Substitutions in a nanobody designed against ribonuclease H

The target was ribonuclease H from unclassified Caudoviricetes.

Target sequence: MVEIWTDGSSIKYDGKWFGGSGVILQYKGTIKHLSETLPDYTNNMSEIYAMILGLESLKRRCDVTIFTDSKYSLQCVTDWIPKWKRNGWKTAGGSIVKNKELIVRLYDLCQQHNVKFIKVKAHSGIDLNEKVDRLAYEAATKGKEEYEKIYAKQR

Starting nanobody, numbered sequentially: QVKLQESGGGLVQPGGSLRLSCASSVPNFSLPVMGWYRQAPGKQRELVAGIFGISSRYYADSVKGRFTISRDDAKNTVFLQMNSLTTEDTAVYYCNALRLRVDGNTDYWGQGTQVTVSS

The two are predicted to dock like this:
């Protein structure tokens, strides 16, 4: 059984969002860290992408437990997707749901594995959740720093 | 191994237009930082236009209002529409993609496509 700890972060700077996803995978005593820097990603987008990143790293069908402090991501995959598939991916107001492409991608990955979700409390002192939060924040910070290097007018 | 391939260069008269394309050798390849650089003979390579993330775009002052960068994620293709070309735009144009990693960035470069603006 593979444990996947996920977190998303986003920094607002210069009128732009700089997102980051963090992942810690644990299997039979082996630990792997993943992260991705995601310019223009919001917190919710980065939370969803963290799960995608973790699941995509698996080379074959696995029994997986995903730990997240994201109520939004958990509700997307457990409660809302069946309704959205039936109604053409529309909100109650008739608009296309936010982050549809990411959510569809996550759902497809969840069908490729045997996935369970566990909600963890944010900032509860759980060591792996704090570590994955740091990975996500560092990835977000990297994007802000590279933006400054590439496009800023400072020398 | 990701490889980028430019196309659409050539010879054009001043005032003319060209559209450059950059395709990836790997399906579904899309990076948040992609752009076009150019290098004229005897000059250093310069960033001409860039995509940073979903909506952020950059243009060098020398091309603002004339060039437009765009991306078609479904086709893994980045474009540079170049209008109102002048002889100053003559250069080899390179496509670039940058993977941002906390432990070190990775650059991907195309081989370049020649653009010549001449009467």
């Amino acid at each position: 059984m593979v444990e996947i700890w996920t977190d998303g972060s986003s920094i607002k700077y210069d009128g732009k969002w700089f997102g980051g996803s963090g992942v810690i995978l644990q299997y039979k005593g082996t630990i792997k860290h993943l992260s991705e820097t995601l310019p223009d990603y919001t917190n919710n987008m980065s939370e969803i992408y963290a799960m995608i990143l973790g699941l995509e790293s698996l080379k074959r069908r696995c029994d997986v437990t995903i730990f997240t402090d994201s109520k939004y991501s958990l509700q997307c995959v457990t409660d809302w997707i069946p309704k959205w598939k039936r109604n053409g991916w529309k909100t109650a107001g008739g608009s296309i749901v936010k982050n549809k492409e990411l959510i569809v991608r996550l759902y497809d990955l969840c069908q490729q594995h045997n996935v369970k979700f566990i909600k963890v409390k944010a900032h509860s002192g759980i060591d792996l959740n704090e570590k994955v939060d740091r990975l996500a924040y560092e990835a977000a910070t990297k994007g802000k720093e590279e933006y400054e290097k590439i496009y800023a007018k400072q020398r | 191994q990701v490889k980028l391939q430019e196309s659409g260069g050539g010879l054009v008269q001043p005032g003319g237009s060209l559209r450059l394309s950059c395709a990836s050798s790997v399906p579904n390849f899309s990076l948040p930082v992609m752009g076009w650089y150019r290098q004229a003979p005897g000059k250093q390579r310069e960033l001409v236009a860039g995509i940073f993330g979903i909506s952020s775009r950059y243009y060098a002052d020398s091309v603002k209002g004339r060039f437009t960068i765009s991306r078609d994620d479904a086709k893994n293709t980045v474009f540079l529409q170049m209008n109102s070309l002048t002889t100053e735009d003559t250069a080899v144009y390179y496509c670039n993609a940058l993977r941002l990693r906390v432990d070190g960035n990775t650059d991907y470069w195309g081989q370049g496509t020649q653009v010549t603006v001449s009467s």

All structures and effects described here came from a prediction model rather than measurement, and real binding may differ.

Step 1. F52Y and L100Y put tyrosines into the nanobody's CDR2 and CDR3 loops. F52 had rested against target F18, P39, Y147 and Y151, and L100 against target T37 and E146. The pair was predicted to weaken binding greatly and was dropped. No reliable binding arrangement emerged, so neither tyrosine could be singled out as the cause.

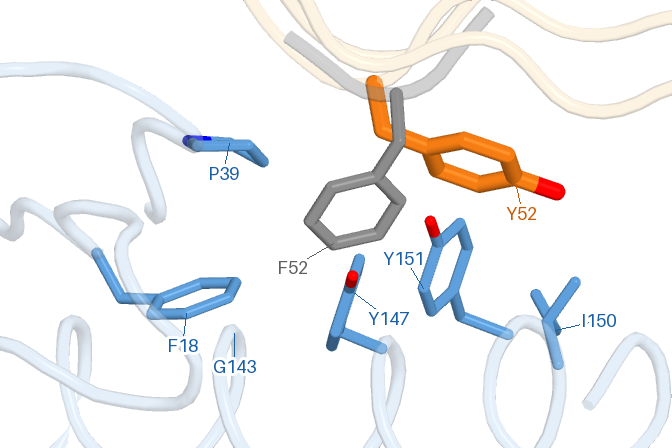
F52Y is shown with target F18, P39, Y147 and Y151, the old side chain gray, the new one orange and the target residues blue. Only one of the repeated predictions is pictured each time, with dashes for its possible hydrogen bonds; the text follows the consensus of the predictions, so the two can differ.

Step 2. L100Q and N105R both altered CDR3, where L100 had touched target T37 and E146, and N105 had hydrogen-bonded to target K142 and E146. Predicted binding diminished sharply, and the parent sequence stood. The nanobody could not be placed with confidence, though lost nonpolar packing or repulsion between arginine and target K142 may have contributed.

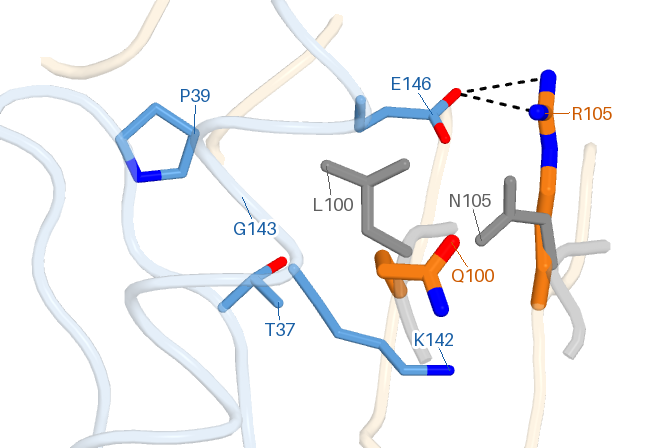
L100Q and N105R appear with target T37, K142 and E146.

Step 3. R99N replaced a CDR3 arginine that had no consistent contact with the target. It was predicted to leave binding about the same and was not kept. The asparagine found no steady partner either, which probably explained the result. Elsewhere, binder S56 gained hydrogen bonds to target D40, while binder V102 left target E138.

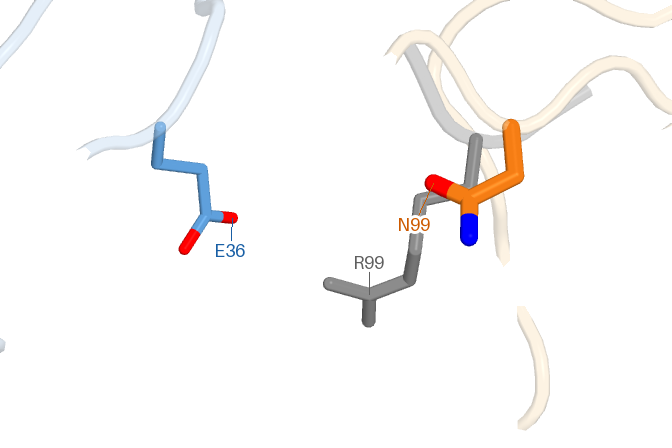
R99N is drawn with target E36.

Step 4. F52G removed the CDR2 ring that lay against target F18, P39, Y147 and Y151. The substitution was predicted to weaken binding severely and was discarded. No dependable complex was obtained. Glycine has no side chain, so it presumably left this largely hydrophobic patch uncovered.

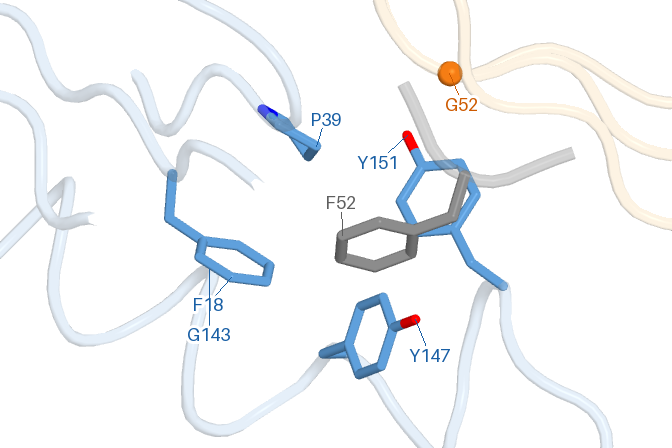
F52G is shown among target F18, P39, Y147 and Y151.

Step 5. I54E introduced a charge in CDR2, where isoleucine had touched target D40 and Y41 and made a backbone hydrogen bond to D40. This was predicted to strengthen binding, and the variant became the parent sequence. E54 kept both interactions with D40 but lost Y41. Binder F52 now also reached target G143 and E146, and binder S55 hydrogen-bonded to target K16, although binder S56 lost its packing against K16 and binder N105 its bond to E146. An acid beside an acid offers no obvious advantage, so the gain may have come from the loop settling differently.

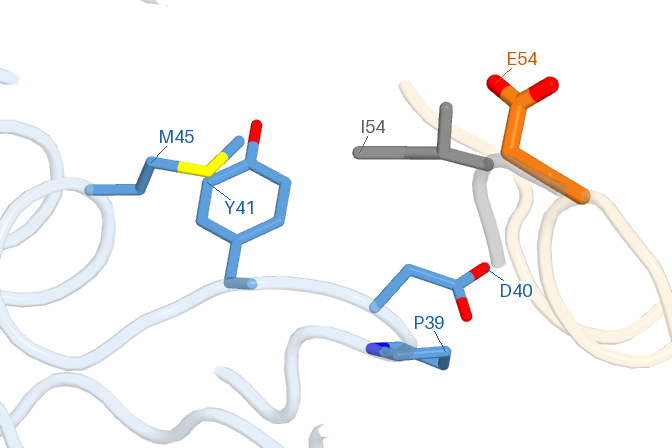
I54E appears beside target P39, D40 and Y41.

Step 6. F52Y was combined with L100R. Binder F52 had covered the patch around target P39, Y147 and Y151, while L100 had touched target T37 and E146, with a backbone hydrogen bond to T37. Together they were predicted to diminish binding, and neither was retained. Y52 kept its packing and hydrogen-bonded to the backbone of target G143. R100 switched partners, forming a salt bridge with target E36 and a hydrogen bond with target Y49. These additions perhaps failed to repay the CDR3 contacts lost at target T37, E138 and K142.

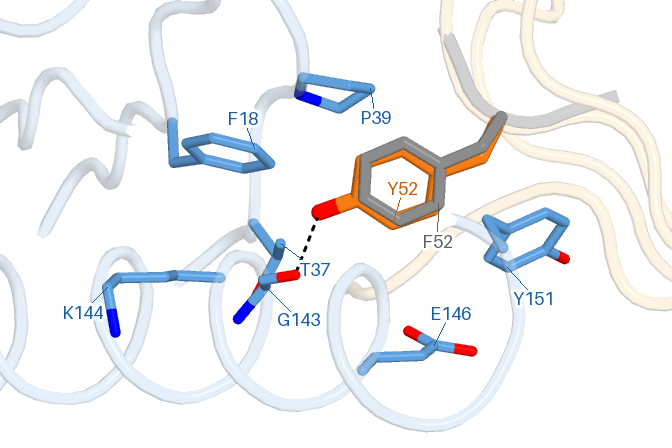
F52Y is drawn with target F18, P39, G143 and Y151.

Step 7. F52G was tried again, now alongside E54, removing the ring from target F18, P39, G143, E146, Y147 and Y151. Modelled binding weakened greatly, leaving the parent sequence in place. The nanobody shifted, with G52 only grazing target D40 and binder G53 and S56 making backbone hydrogen bonds to that aspartate. The shift suggested that a substantial side chain at position 52 held CDR2 in position.

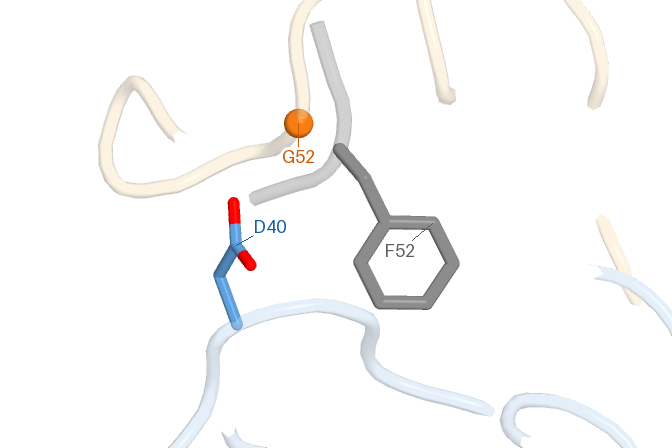
F52G is shown near target D40, with the old binder laid onto the new pose.

Step 8. P32A in CDR1 accompanied F52M in CDR2. The proline had touched target P39, part of the patch that the phenylalanine covered. The pair was predicted to boost binding greatly, and both joined I54E in the parent sequence. A32 made no lasting contact, while M52 lay against target P39, E146, Y147 and Y151. Binder N28 gained a hydrogen bond to target R105, and binder L31 gained packing against target E36 and L38, though binder S55 lost a bond to target K16. Removing proline may have freed CDR1, and flexible methionine may have fitted the patch better, but neither substitution was tested alone.

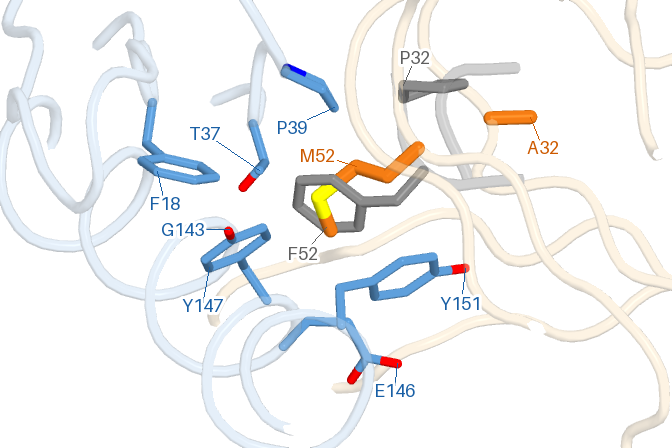
F52M and P32A appear with target P39, E146, Y147 and Y151.

Step 9. N28S shortened the CDR1 residue bonded to target R105, and S56G removed a CDR2 side chain touching target Y147 and Y151. The prediction was weaker binding, so both were set aside. S28 and G56 only brushed the target, suggesting that one or both were too short to maintain the earlier contacts.

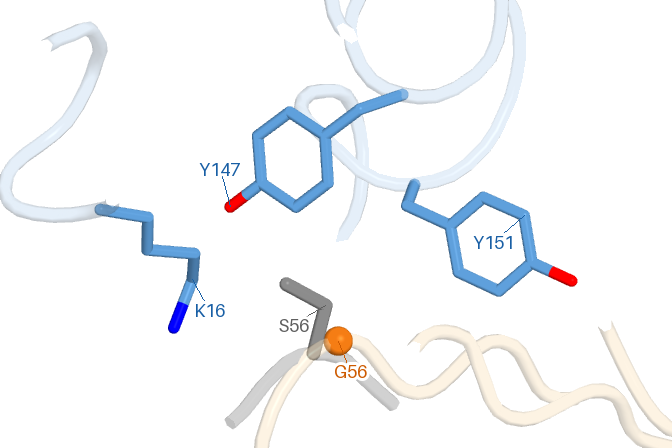
S56G is drawn with target K16, Y147 and Y151.

Step 10. G50Y and M52K changed CDR2, where G50 had just skimmed target Y151 and M52 had met target P39, E146, Y147 and Y151. Binding was predicted to diminish drastically, and the pair was rejected. There was no trustworthy complex to inspect. Crowding by tyrosine and burial of lysine's charge were both plausible causes.

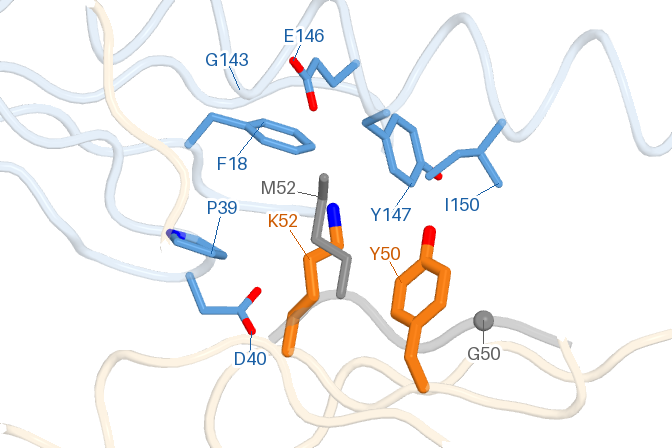
M52K and G50Y are shown with target F18, P39, E146 and Y147.

Step 11. N28Y and S55G replaced two hydrogen-bonding residues: N28 had engaged target R105, and S55 in CDR2 had engaged target K16 and D40. The combination was predicted to weaken binding and went no further. Y28 packed against target Y49, E56 and L102 and hydrogen-bonded to E56, but G55 had no stable contact. Binder E54 traded its backbone bond to target D40 for a salt bridge with K16, and binder M52 lost some packing. Disruption of CDR2 may have outweighed the new contacts.

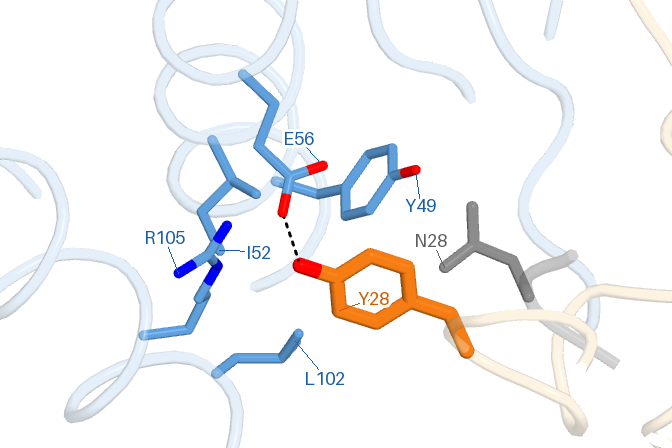
N28Y appears among target Y49, E56, L102 and R105.

Step 12. R99I removed a CDR3 arginine that by now formed a salt bridge with target E36. Predicted binding was essentially unchanged, and the parent sequence stayed. I99 had no steady partner. The bridge seemed dispensable, perhaps because binder R101 also paired with E36 in the parent sequence.

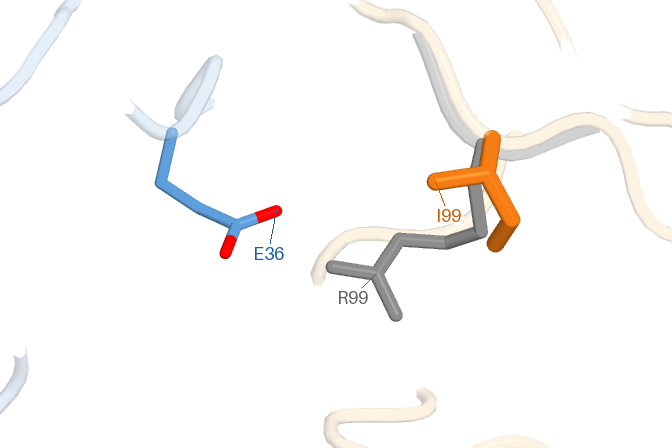
R99I is shown with target E36.

Step 13. L31W enlarged a CDR1 residue touching target E36, L38, Y41 and Y49, while Y59F altered a CDR2 residue with a backbone hydrogen bond to target Q154. These substitutions were predicted to diminish binding and were dropped. W31 added contact with target P39 and a hydrogen bond to Y41, and F59 kept the backbone bond. However, binder N28 lost target R105, possibly because the bulky tryptophan displaced CDR1.

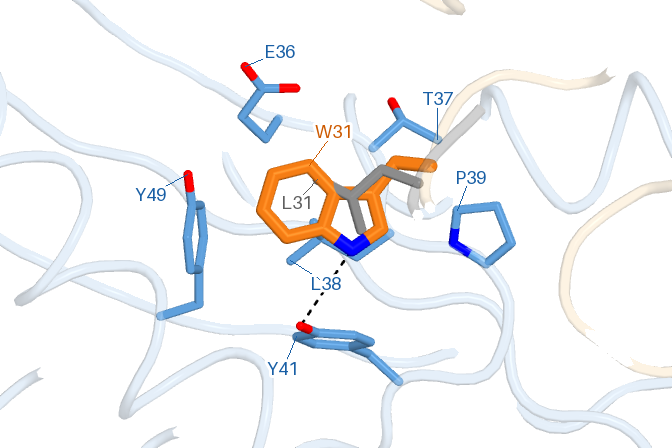
L31W is drawn with target E36, L38, P39, Y41 and Y49.

Step 14. Y58F and Y59D changed neighboring CDR2 tyrosines. Y58 had leaned on target I150, Y151 and Q154, and Y59 had made its backbone bond to Q154. Little change in binding was predicted, and neither was adopted. F58 met target K16, Y147 and I150, while D59 made no regular contact. Other contacts rearranged, with gains and losses apparently cancelling.

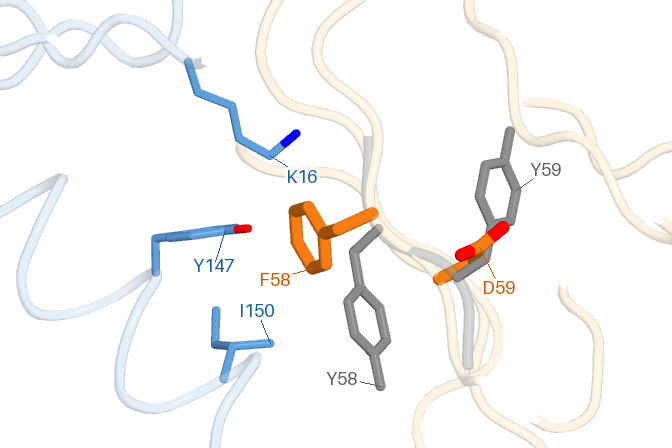
Y58F and Y59D appear with target K16, Y147 and I150, with the old binder laid onto the new pose.

Step 15. S55T added a methyl group to the CDR2 serine bonded to target K16 and D40. Binding was predicted to hold roughly steady, so serine remained. T55 preserved those hydrogen bonds and added another to K16. Keeping a small hydroxyl side chain probably made the exchange tolerable.

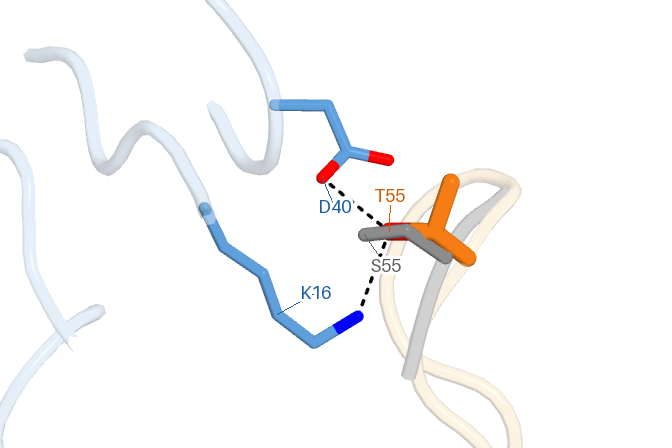
S55T is shown with target K16 and D40.

Step 16. G50V and V102I enlarged a CDR2 glycine that lightly touched target Y151 and a CDR3 valine resting on target E138 and A139. Computed binding weakened, and the parent sequence was retained. I102 kept the same partners, and V50 scarcely reached target I150. Binder V33 and M52 both lost target Y151, hinting that bulk at position 50 disturbed nearby packing, although the substitutions were not separated.

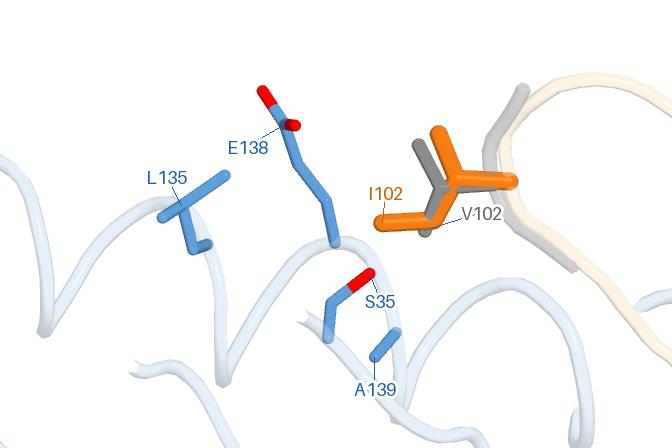
V102I is drawn with target L135, E138 and A139.

The best design came from step 8. It carried P32A, F52M and I54E, which together were predicted to strengthen binding greatly over the start.

Final sequence: QVKLQESGGGLVQPGGSLRLSCASSVPNFSLAVMGWYRQAPGKQRELVAGIMGESSRYYADSVKGRFTISRDDAKNTVFLQMNSLTTEDTAVYYCNALRLRVDGNTDYWGQGTQVTVSS

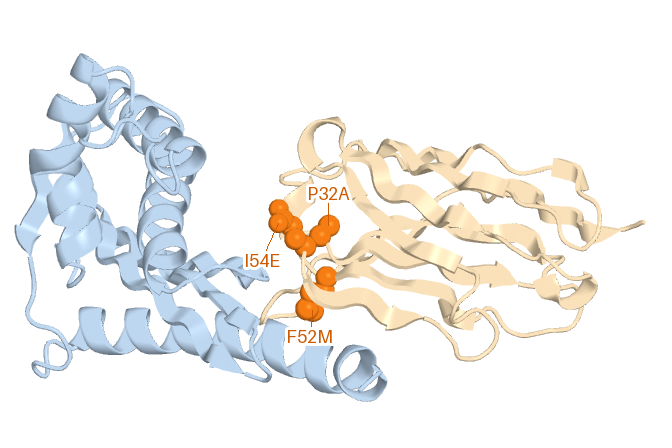
The whole final complex is shown with the target pale blue, the binder pale orange and the side chains that differ from the start as orange spheres.

Against this target, the predictions favored a sizeable hydrophobic side chain at binder position 52, covering target P39, Y147 and Y151, with methionine paired with A32 faring best. They also favored glutamate at binder position 54 and serine or threonine at 55, where CDR2 hydrogen-bonded to target D40 and K16. On the CDR1 side, the best model placed binder L31 against target L38 and Y41 and bonded binder N28 to target R105. In CDR3, nonpolar L100 and V102 covered target T37, E146, E138 and A139, while binder N105 bonded to target K142. Binder position 99 tolerated both asparagine and isoleucine.

The clearest thing to avoid was glycine at binder position 52. Paired substitutions argued less firmly against tyrosine or lysine there, bulk at 31 or 50, glycine at 55 or 56, and replacing N28 or L100. Several variants gained hydrogen bonds or salt bridges yet lost predicted binding, so a new contact had to be weighed against what it displaced.